Client: The target is a DUF86 domain-containing protein from unclassified Elusimicrobiota: MLDRERILAKSGELERYLKELDEVFPANIEEYKKIEKKRSCERILQLIIECLIDIAKLFVKNLRLGIPSGENDLLKKLSEAKVLSASSAAALQSMRGFRNILIHDYADVDDALVFKYVMENSGDFDKIRREFLEFLKNGK

The starting nanobody, numbered sequentially along its chain, is: QVQLVESGGGLVQAEGSLRLSCLVSGDTIDGKRIGWYRQAPGKQREFVARIWISSFTRYADSVRGRFTISKDNSKKTLYLQMGSLQPEDTAVYYCRLDLFYGYWGQGTQVTVSS

Computed backbone of the complex, before any changes:
């Protein structure tokens, strides 16, 4: 049984962070390198990815897809259950790695890498959110 | 190779309307930051409107309420519906796609007569 209220609440939280990223993230790398922009953008990105992972975990738990044998298995289970497309599951797995870089490699974070990632991959944040909501709407 | 081609410019009377299009080739536009800028004679290029994350939009204050940005992802086309046009809207309008590098179109002239 899906906890629809909790999933919808997390999705609303995610949408708010997506709006914040849309408003704050600059169109050019020189503006991004300014310390206030950089720090706020990195934090917003972390929050977005954490929300996506939290929703993924709620689906695995609520659908009783079993205890994952590892991190890749979590997302593979969601793709097999058709909660996410294969491409979206792969994108979310990549986001986990990216989030870990933001948290653990703070001193070595390459500004150009982060800027490139957001400018080229931010469409996947909303795509994954839409896939979660579509499953919730049509699921059972 | 990413290319952007604007169209739909022309001469229009004040208070009139015009719809600009920007066809993108060489990449998709879904989920990407894409927008319109304009440059009046003797002035710097200025932001007009853009659409990006979750299709959220942003407008320059000077056009808010009069212009509407939209897109069709399947046609790889960005639009700008311009209403209540005034002579100060006269400019060359440019489409811009933001990836790691910014890509510009050639521009389309909009002339608003009094």
């Amino acid at each position: 049984m899906l906890d629809r209220e909790r999933i919808l609440a997390k999705s609303g939280e995610l949408e708010r962070y997506l709006k914040e990223l849309d408003e704050v993230f600059p169109a050019n790398i020189e503006e991004y390198k300014k310390i206030e922009k950089k720090r706020s953008c990195e934090r917003i990105l972390q929050l977005i990815i954490e929300c996506l992972i939290d929703i993924a975990k709620l689906f695995v738990k609520n659908l009783r897809l079993g205890i994952p044998s590892g991190e890749n298995d979590l997302l593979k289970k969601l793709s097999e259950a058709k909660v996410l497309s294969a491409s979206s599951a792969a994108a979310l797995q990549s986001m986990r790695g990216f989030r870990n870089i933001l948290i653990h490699d703070y001193a070595d974070v390459d500004d150009a890498l982060v800027f490139k990632y957001v400018m080229e991959n931010s469409g996947d944040f909303d795509k994954i959110r839409r896939e979660f909501l579509e499953f919730l709407k049509n699921g059972k | 190779q990413v290319q952007l081609v604007e169209s739909g410019g022309g001469l229009v009377q004040a208070e009139g309307s015009l719809r600009l299009s920007c066809l993108v080739s060489g990449d998709t536009i879904d989920g990407k930051r894409i927008g319109w800028y304009r440059q009046a004679p003797g002035k710097q290029r200025e932001f007009v409107a853009r659409i990006w994350i979750s299709s959220f939009t942003r407008y320059a204050d000077s056009v808010r309420g009069r212009f509407t940005i939209s897109k069709d992802n399947s046609k790889k086309t960005l639009y700008l519906q311009m209403g209540s046009l005034q002579p100060e809207d006269t400019a060359v309008y440019y489409c811009r796609l933001d990836l790691f590098y910014g890509y510009w179109g050639q521009g389309t002239q909009v002339t608003v007569s009094s």

Consultant: All structures and binding effects here are computed predictions, not measurements.

Client: Tell me what G31A does to affinity for the target.

Consultant: It lowers predicted affinity sharply. In the parent, G31 in CDR1 just grazes the target's S122 and G123, and with alanine there the nanobody has no reliable placement. There may be no room for a methyl group, or the loop may need glycine's backbone freedom. The starting design remains the parent.

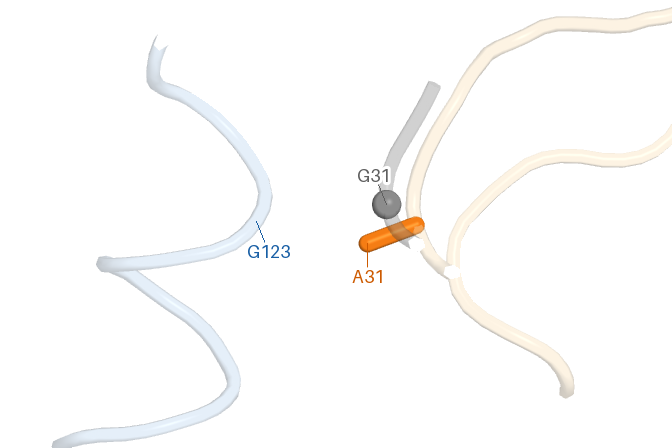
G31A near target G123, with the old side chain in gray, the new one in orange and target residues in blue. Only one of the repeated predictions is pictured each time, with dashes for its possible hydrogen bonds; the text goes by what most predictions agree on, which may be fewer bonds.

Client: Would you expect R33V+S54N+D98F to help this binder engage the target?

Consultant: No, it should hinder engagement severely. In the parent, R33 in CDR1 hydrogen-bonds to the backbone of target F25 and rests against A27 and M119. The binder's S54 in CDR2 hydrogen-bonds to target D126, and its D98 in CDR3 touches target M119. The mutant has no dependable pose, and the blame cannot be divided among its mutations. None is kept.

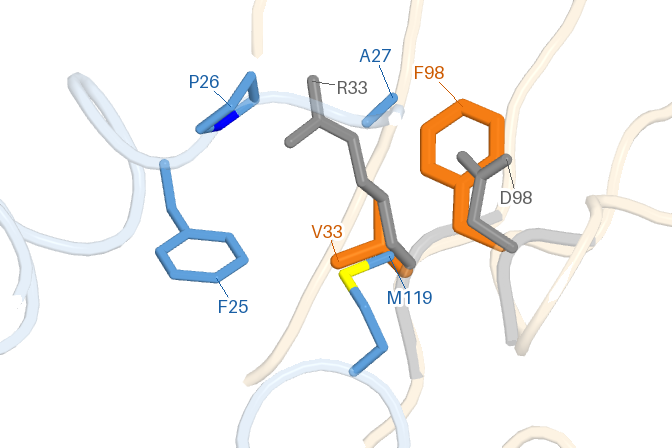
R33V and D98F overlaid on the parent's pose, with target F25, P26, A27 and M119.

Client: In which direction does D30Q+R33I+I53Q push binding?

Consultant: Far downward in the prediction, so the parent stays. D30 in CDR1 only brushes target R130, but I53 in CDR2 nestles against target L18, L21, D22 and S122. Glutamine would put a polar group beside those leucines, while isoleucine at 33 cannot hydrogen-bond as arginine's side chain does. Either could explain why no convincing complex emerges.

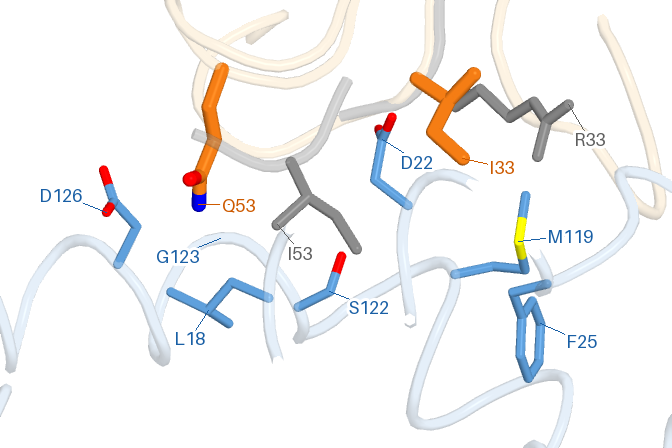
I53Q and R33I overlaid on the parent's pose, with target residues including L18, D22, F25 and M119.

Client: Tell me what S54M does to affinity.

Consultant: It raises predicted affinity. Serine's hydrogen bond to target D126 goes, but methionine still touches D126 and also reaches E15, L18 and R129. The long, flexible side chain probably gains by covering the leucine and the hydrocarbon stems of the charged residues, even though binder I53 loses contact with target S122. This mutant becomes the parent.

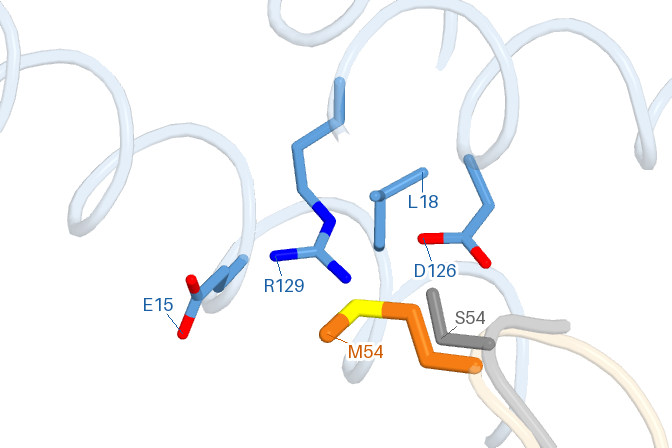
S54M with target E15, L18, D126 and R129.

Client: Would you expect I53L+L99E to help engagement?

Consultant: No, it should hinder it greatly, and the pair is dropped. The parent's I53 lies against target L18, L21 and D22, while L99 in CDR3 skims target M119. The mutant cannot be placed with confidence. Altered branching at 53 or a new charge beside the target's methionine could be responsible.

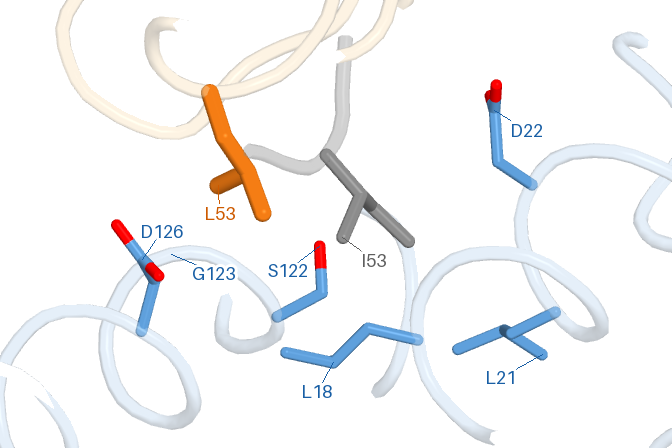
I53L with target residues including L18, L21, D22 and S122.

Client: In which direction does I53Y+F56H push binding?

Consultant: Steeply downward, as modelled, so the parent is unchanged. Its F56 in CDR2 leans on target K19 and D22, next to the leucines that binder I53 covers. Tyrosine may be too bulky at 53, and histidine offers a more polar surface at 56. With no trustworthy pose for the mutant, both ideas remain inferences.

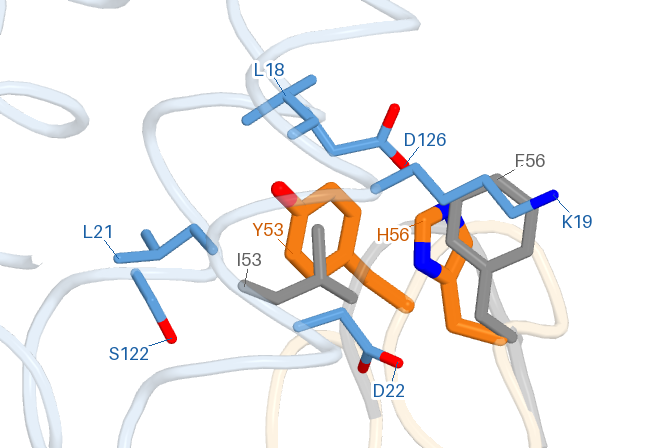
I53Y and F56H overlaid on the parent's pose, with target residues including L18, K19, L21 and D22.

Client: Tell me what R58Q does to affinity.

Consultant: It leaves predicted affinity about the same. R58 in CDR2 makes only glancing contact with target E23, whereas glutamine hydrogen-bonds to the backbone of target D22. Binder R33 trades packing against target A27 for a hydrogen bond to its backbone, and binder F100 loses target F115. The changes seem to cancel, and R58 stays.

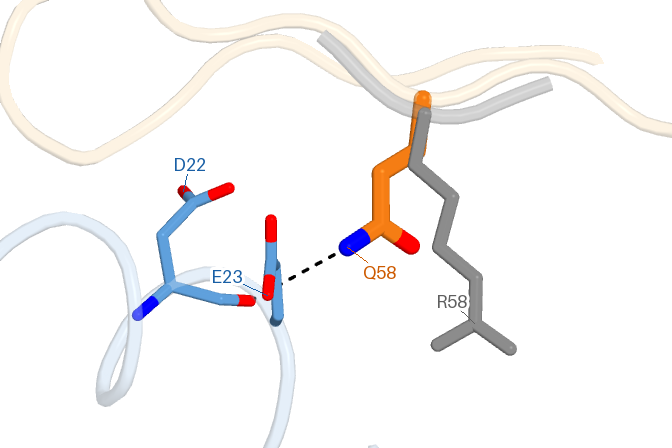
R58Q with target D22 and E23.

Client: Would you expect S55D+F56L+F100Y to help engagement?

Consultant: Yes, it should help, and all three mutations pass into the parent. Position 55 in CDR2 has no lasting contact before or after. L56 keeps target K19 and D22, and Y100 in CDR3 keeps target F115 and K116. Elsewhere, binder M54 gains target K19 and binder R58 forms a salt bridge with target D22, while one between binder D30 and target R130 is lost. The benefit may be indirect, and no single mutation can claim it.

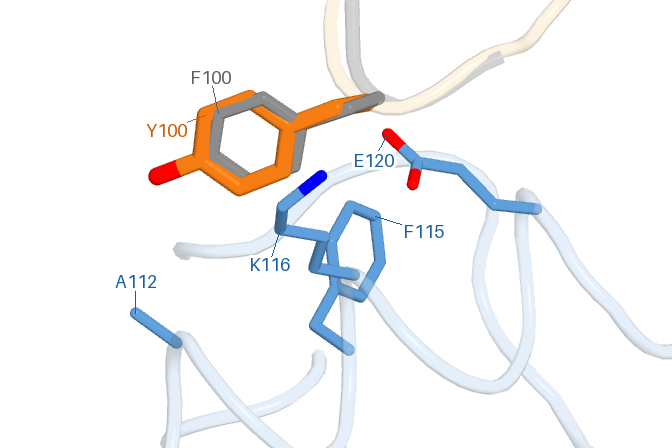
F100Y with target A112, F115, K116 and E120.

Client: In which direction does R33P+Y100W push binding?

Consultant: Strongly downward, by prediction. P33 still touches target M119 but gives up A27 and the hydrogen bond to the F25 backbone. W100 keeps target F115 and K116 and adds M119, which binder L99 also gains and binder D98 loses. Proline lacks arginine's reach and may distort the backbone, though tryptophan could share the blame. Neither is kept.

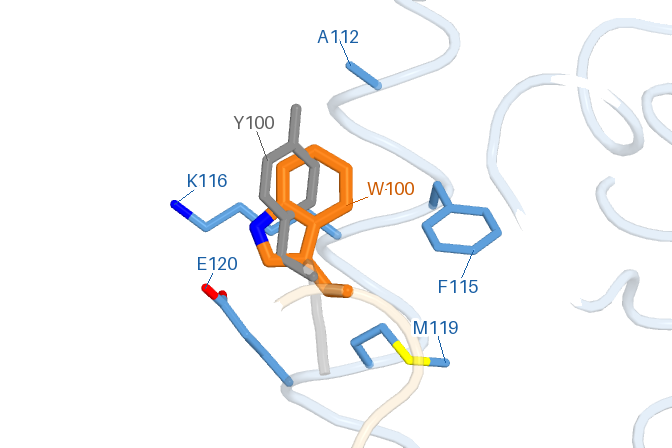
Y100W with target A112, F115, K116, M119 and E120.

Client: Tell me what I53L alone does to affinity.

Consultant: It leaves computed affinity essentially unchanged, so I53 stays. Leucine retains target L21 and D22, including the hydrogen bond from its own backbone to D22, and exchanges L18 for S122. Binder D30 regains its salt bridge with target R130, and binder W52 loses target M119. This tolerance points to L99E as the likelier problem in I53L+L99E, although the parent has since changed.

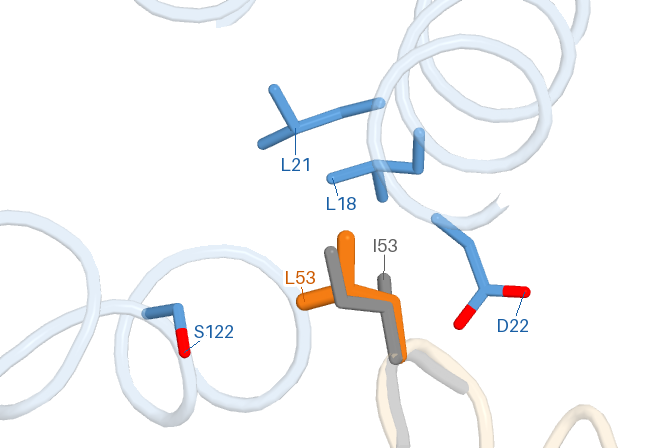
I53L with target L18, L21, D22 and S122.

Client: Would you expect W52Q+Y100R to help engagement?

Consultant: No, it should hinder it badly, and the parent stands. W52 in CDR2 spreads across target D22, F25, V118, M119 and S122, and hydrogen-bonds to S122. Glutamine cannot supply that broad surface, and arginine at 100 removes the ring beside target F115 and K116. Either loss might be why the mutant finds no credible binding position.

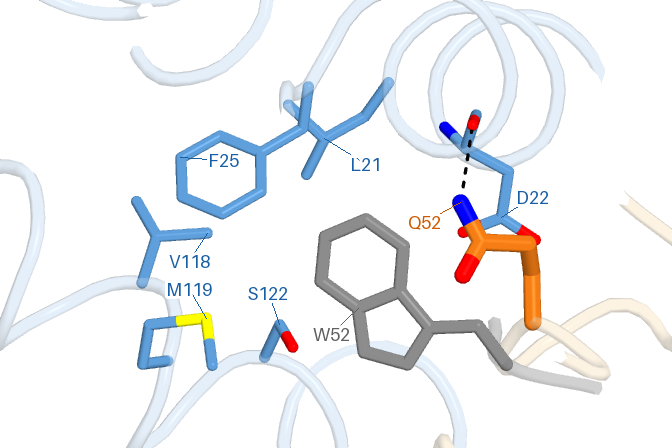
W52Q with target L21, D22, F25, V118, M119 and S122.

Client: In which direction does Y100F push binding?

Consultant: Nowhere much; predicted binding stays put. Phenylalanine meets target F115 and K116 just as tyrosine does, so the hydroxyl appears dispensable. That suggests the gain from S55D+F56L+F100Y owes more to one or both CDR2 mutations. The parent keeps Y100.

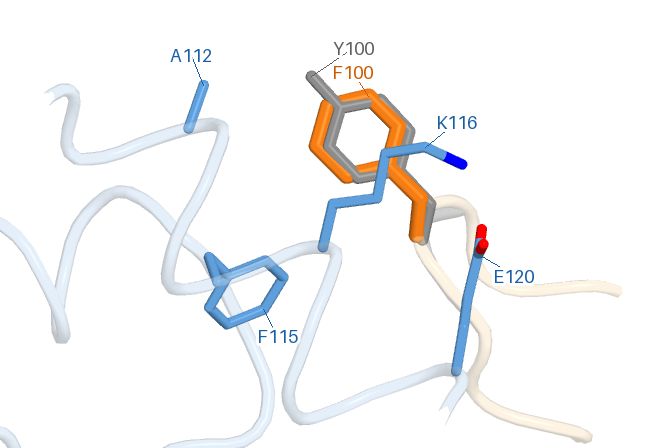
Y100F with target A112, F115, K116 and E120.

Client: Tell me what Y100R alone does to affinity.

Consultant: It leaves modelled affinity roughly where it is, and Y100 stays. Arginine keeps target K116 but loses F115. Binder D30 gains the salt bridge to target R130, while binder R33 loses its hydrogen bond to target F25. A ring at 100 therefore seems optional, which implicates W52Q in the large drop with W52Q+Y100R.

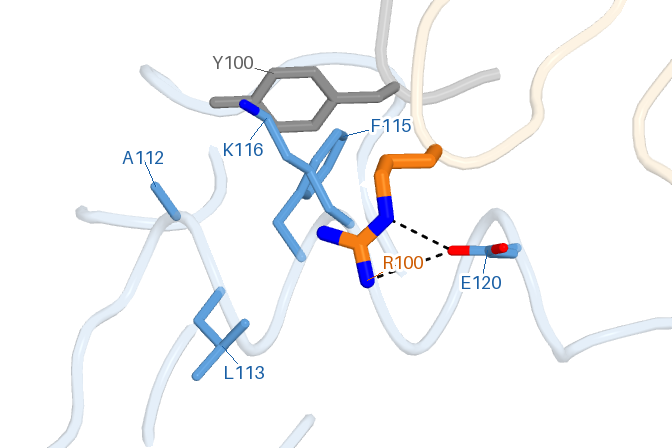
Y100R with target A112, L113, F115, K116 and E120.

Client: Would you expect R50P to help engagement?

Consultant: No, it should hinder engagement. R50 in CDR2 holds target D22 through both a salt bridge and a hydrogen bond to its backbone, while proline makes no stable contact. Binder R58 picks up a bond to that backbone, apparently without making up the loss, and proline may also strain the binder's strand. R50 is retained.

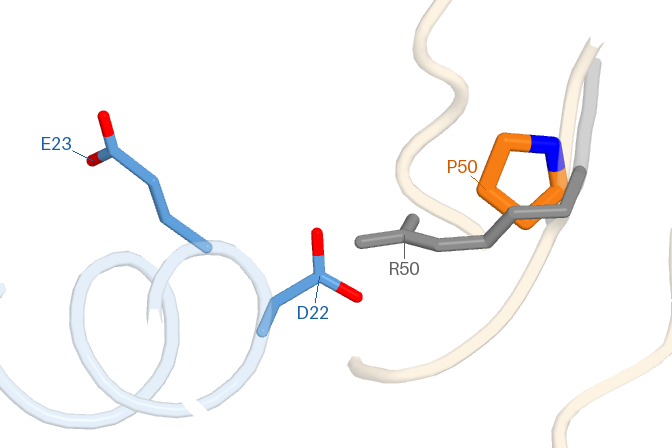
R50P with target D22 and E23.

Client: In which direction does R58K push binding?

Consultant: Neither way to any real extent, as predicted. Arginine's salt bridge with target D22 gives way to a hydrogen bond from lysine to the backbone of target E23. Together with R58Q, this suggests that several long polar side chains serve here. The parent keeps R58.

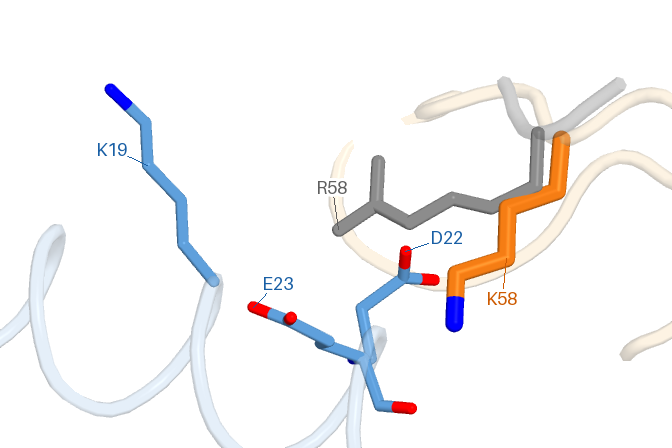
R58K with target K19, D22 and E23.

Client: Tell me what K32R+Y101P does to affinity.

Consultant: It raises predicted affinity, and this mutant becomes the parent. K32 in CDR1 has no persistent contact, whereas arginine hydrogen-bonds to the backbone of target E120. Position 101 in CDR3 has no steady partner either way. Binder R33 switches from packing against target A27 to bonding with its backbone, and binder D98 leaves target M119. The new E120 bond is a plausible cause, but proline could also help by shaping the loop.

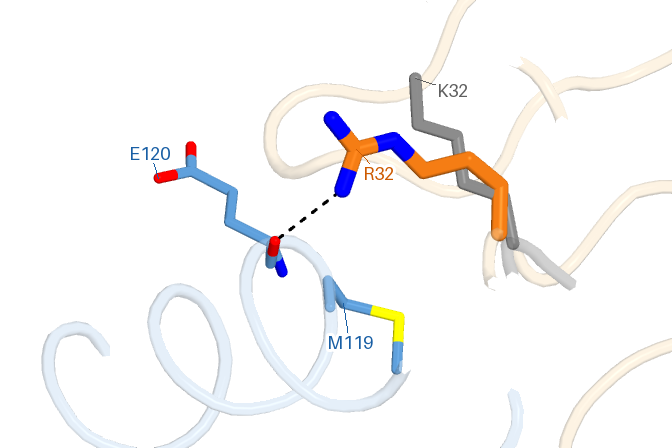
K32R with target M119 and E120.

Client: Would you expect M54A to help engagement?

Consultant: No, it should hinder it, so M54 stays. Methionine spans target E15, L18, K19 and D126, while alanine reaches only D126. Serine and alanine both fare worse than methionine, which supports the idea that this position rewards reach and nonpolar surface.

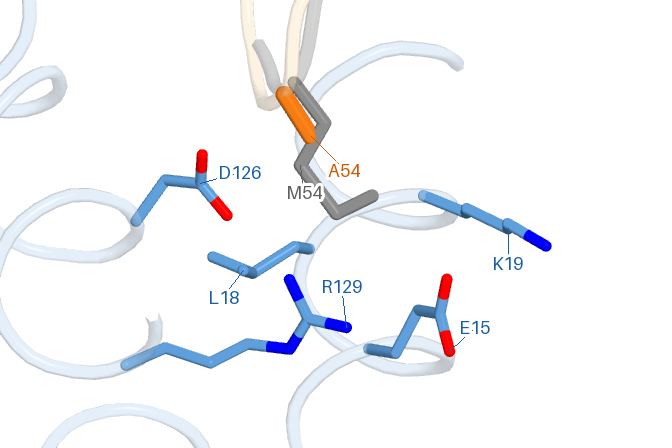
M54A with target E15, L18, K19, D126 and R129.

Client: Which design comes out best overall?

Consultant: The one carrying K32R+S54M+S55D+F56L+F100Y+Y101P, which has a confidently modelled interface and is predicted to bind far better than the start: QVQLVESGGGLVQAEGSLRLSCLVSGDTIDGRRIGWYRQAPGKQREFVARIWIMDLTRYADSVRGRFTISKDNSKKTLYLQMGSLQPEDTAVYYCRLDLYPGYWGQGTQVTVSS

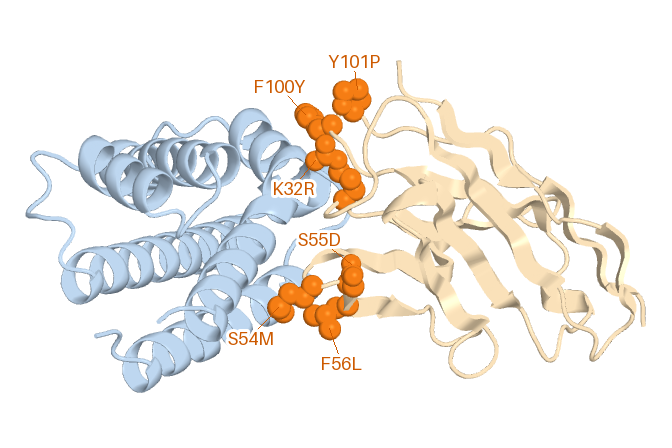
The whole final complex, with the target in pale blue, the binder in pale orange and side chains that differ from the start as orange spheres.

Client: What does this target want from a binder?

Consultant: The predictions favor a nonpolar CDR2 patch laid against the target's helices. That means tryptophan at 52 over target F25, V118, M119 and S122, isoleucine or leucine at 53 beside target L21, and a long side chain such as methionine at 54 reaching target E15, L18 and K19. Binder L56 continues the patch, and arginine at 50 pairs with target D22.

In CDR1, the favored design uses arginines to reach the target's backbone, R33 at F25, P26 and A27, and R32 at E120, though neither is tested alone. Binder positions 58 and 100 look more forgiving, accepting glutamine or lysine at 58 and phenylalanine or arginine at 100.

The predictions argue against alanine in place of the binder's G31, proline at 50 and short side chains at 54. On the less direct evidence of combined mutations, they also disfavor replacing W52 or R33, putting glutamine or tyrosine at 53, and placing a negative charge at 99.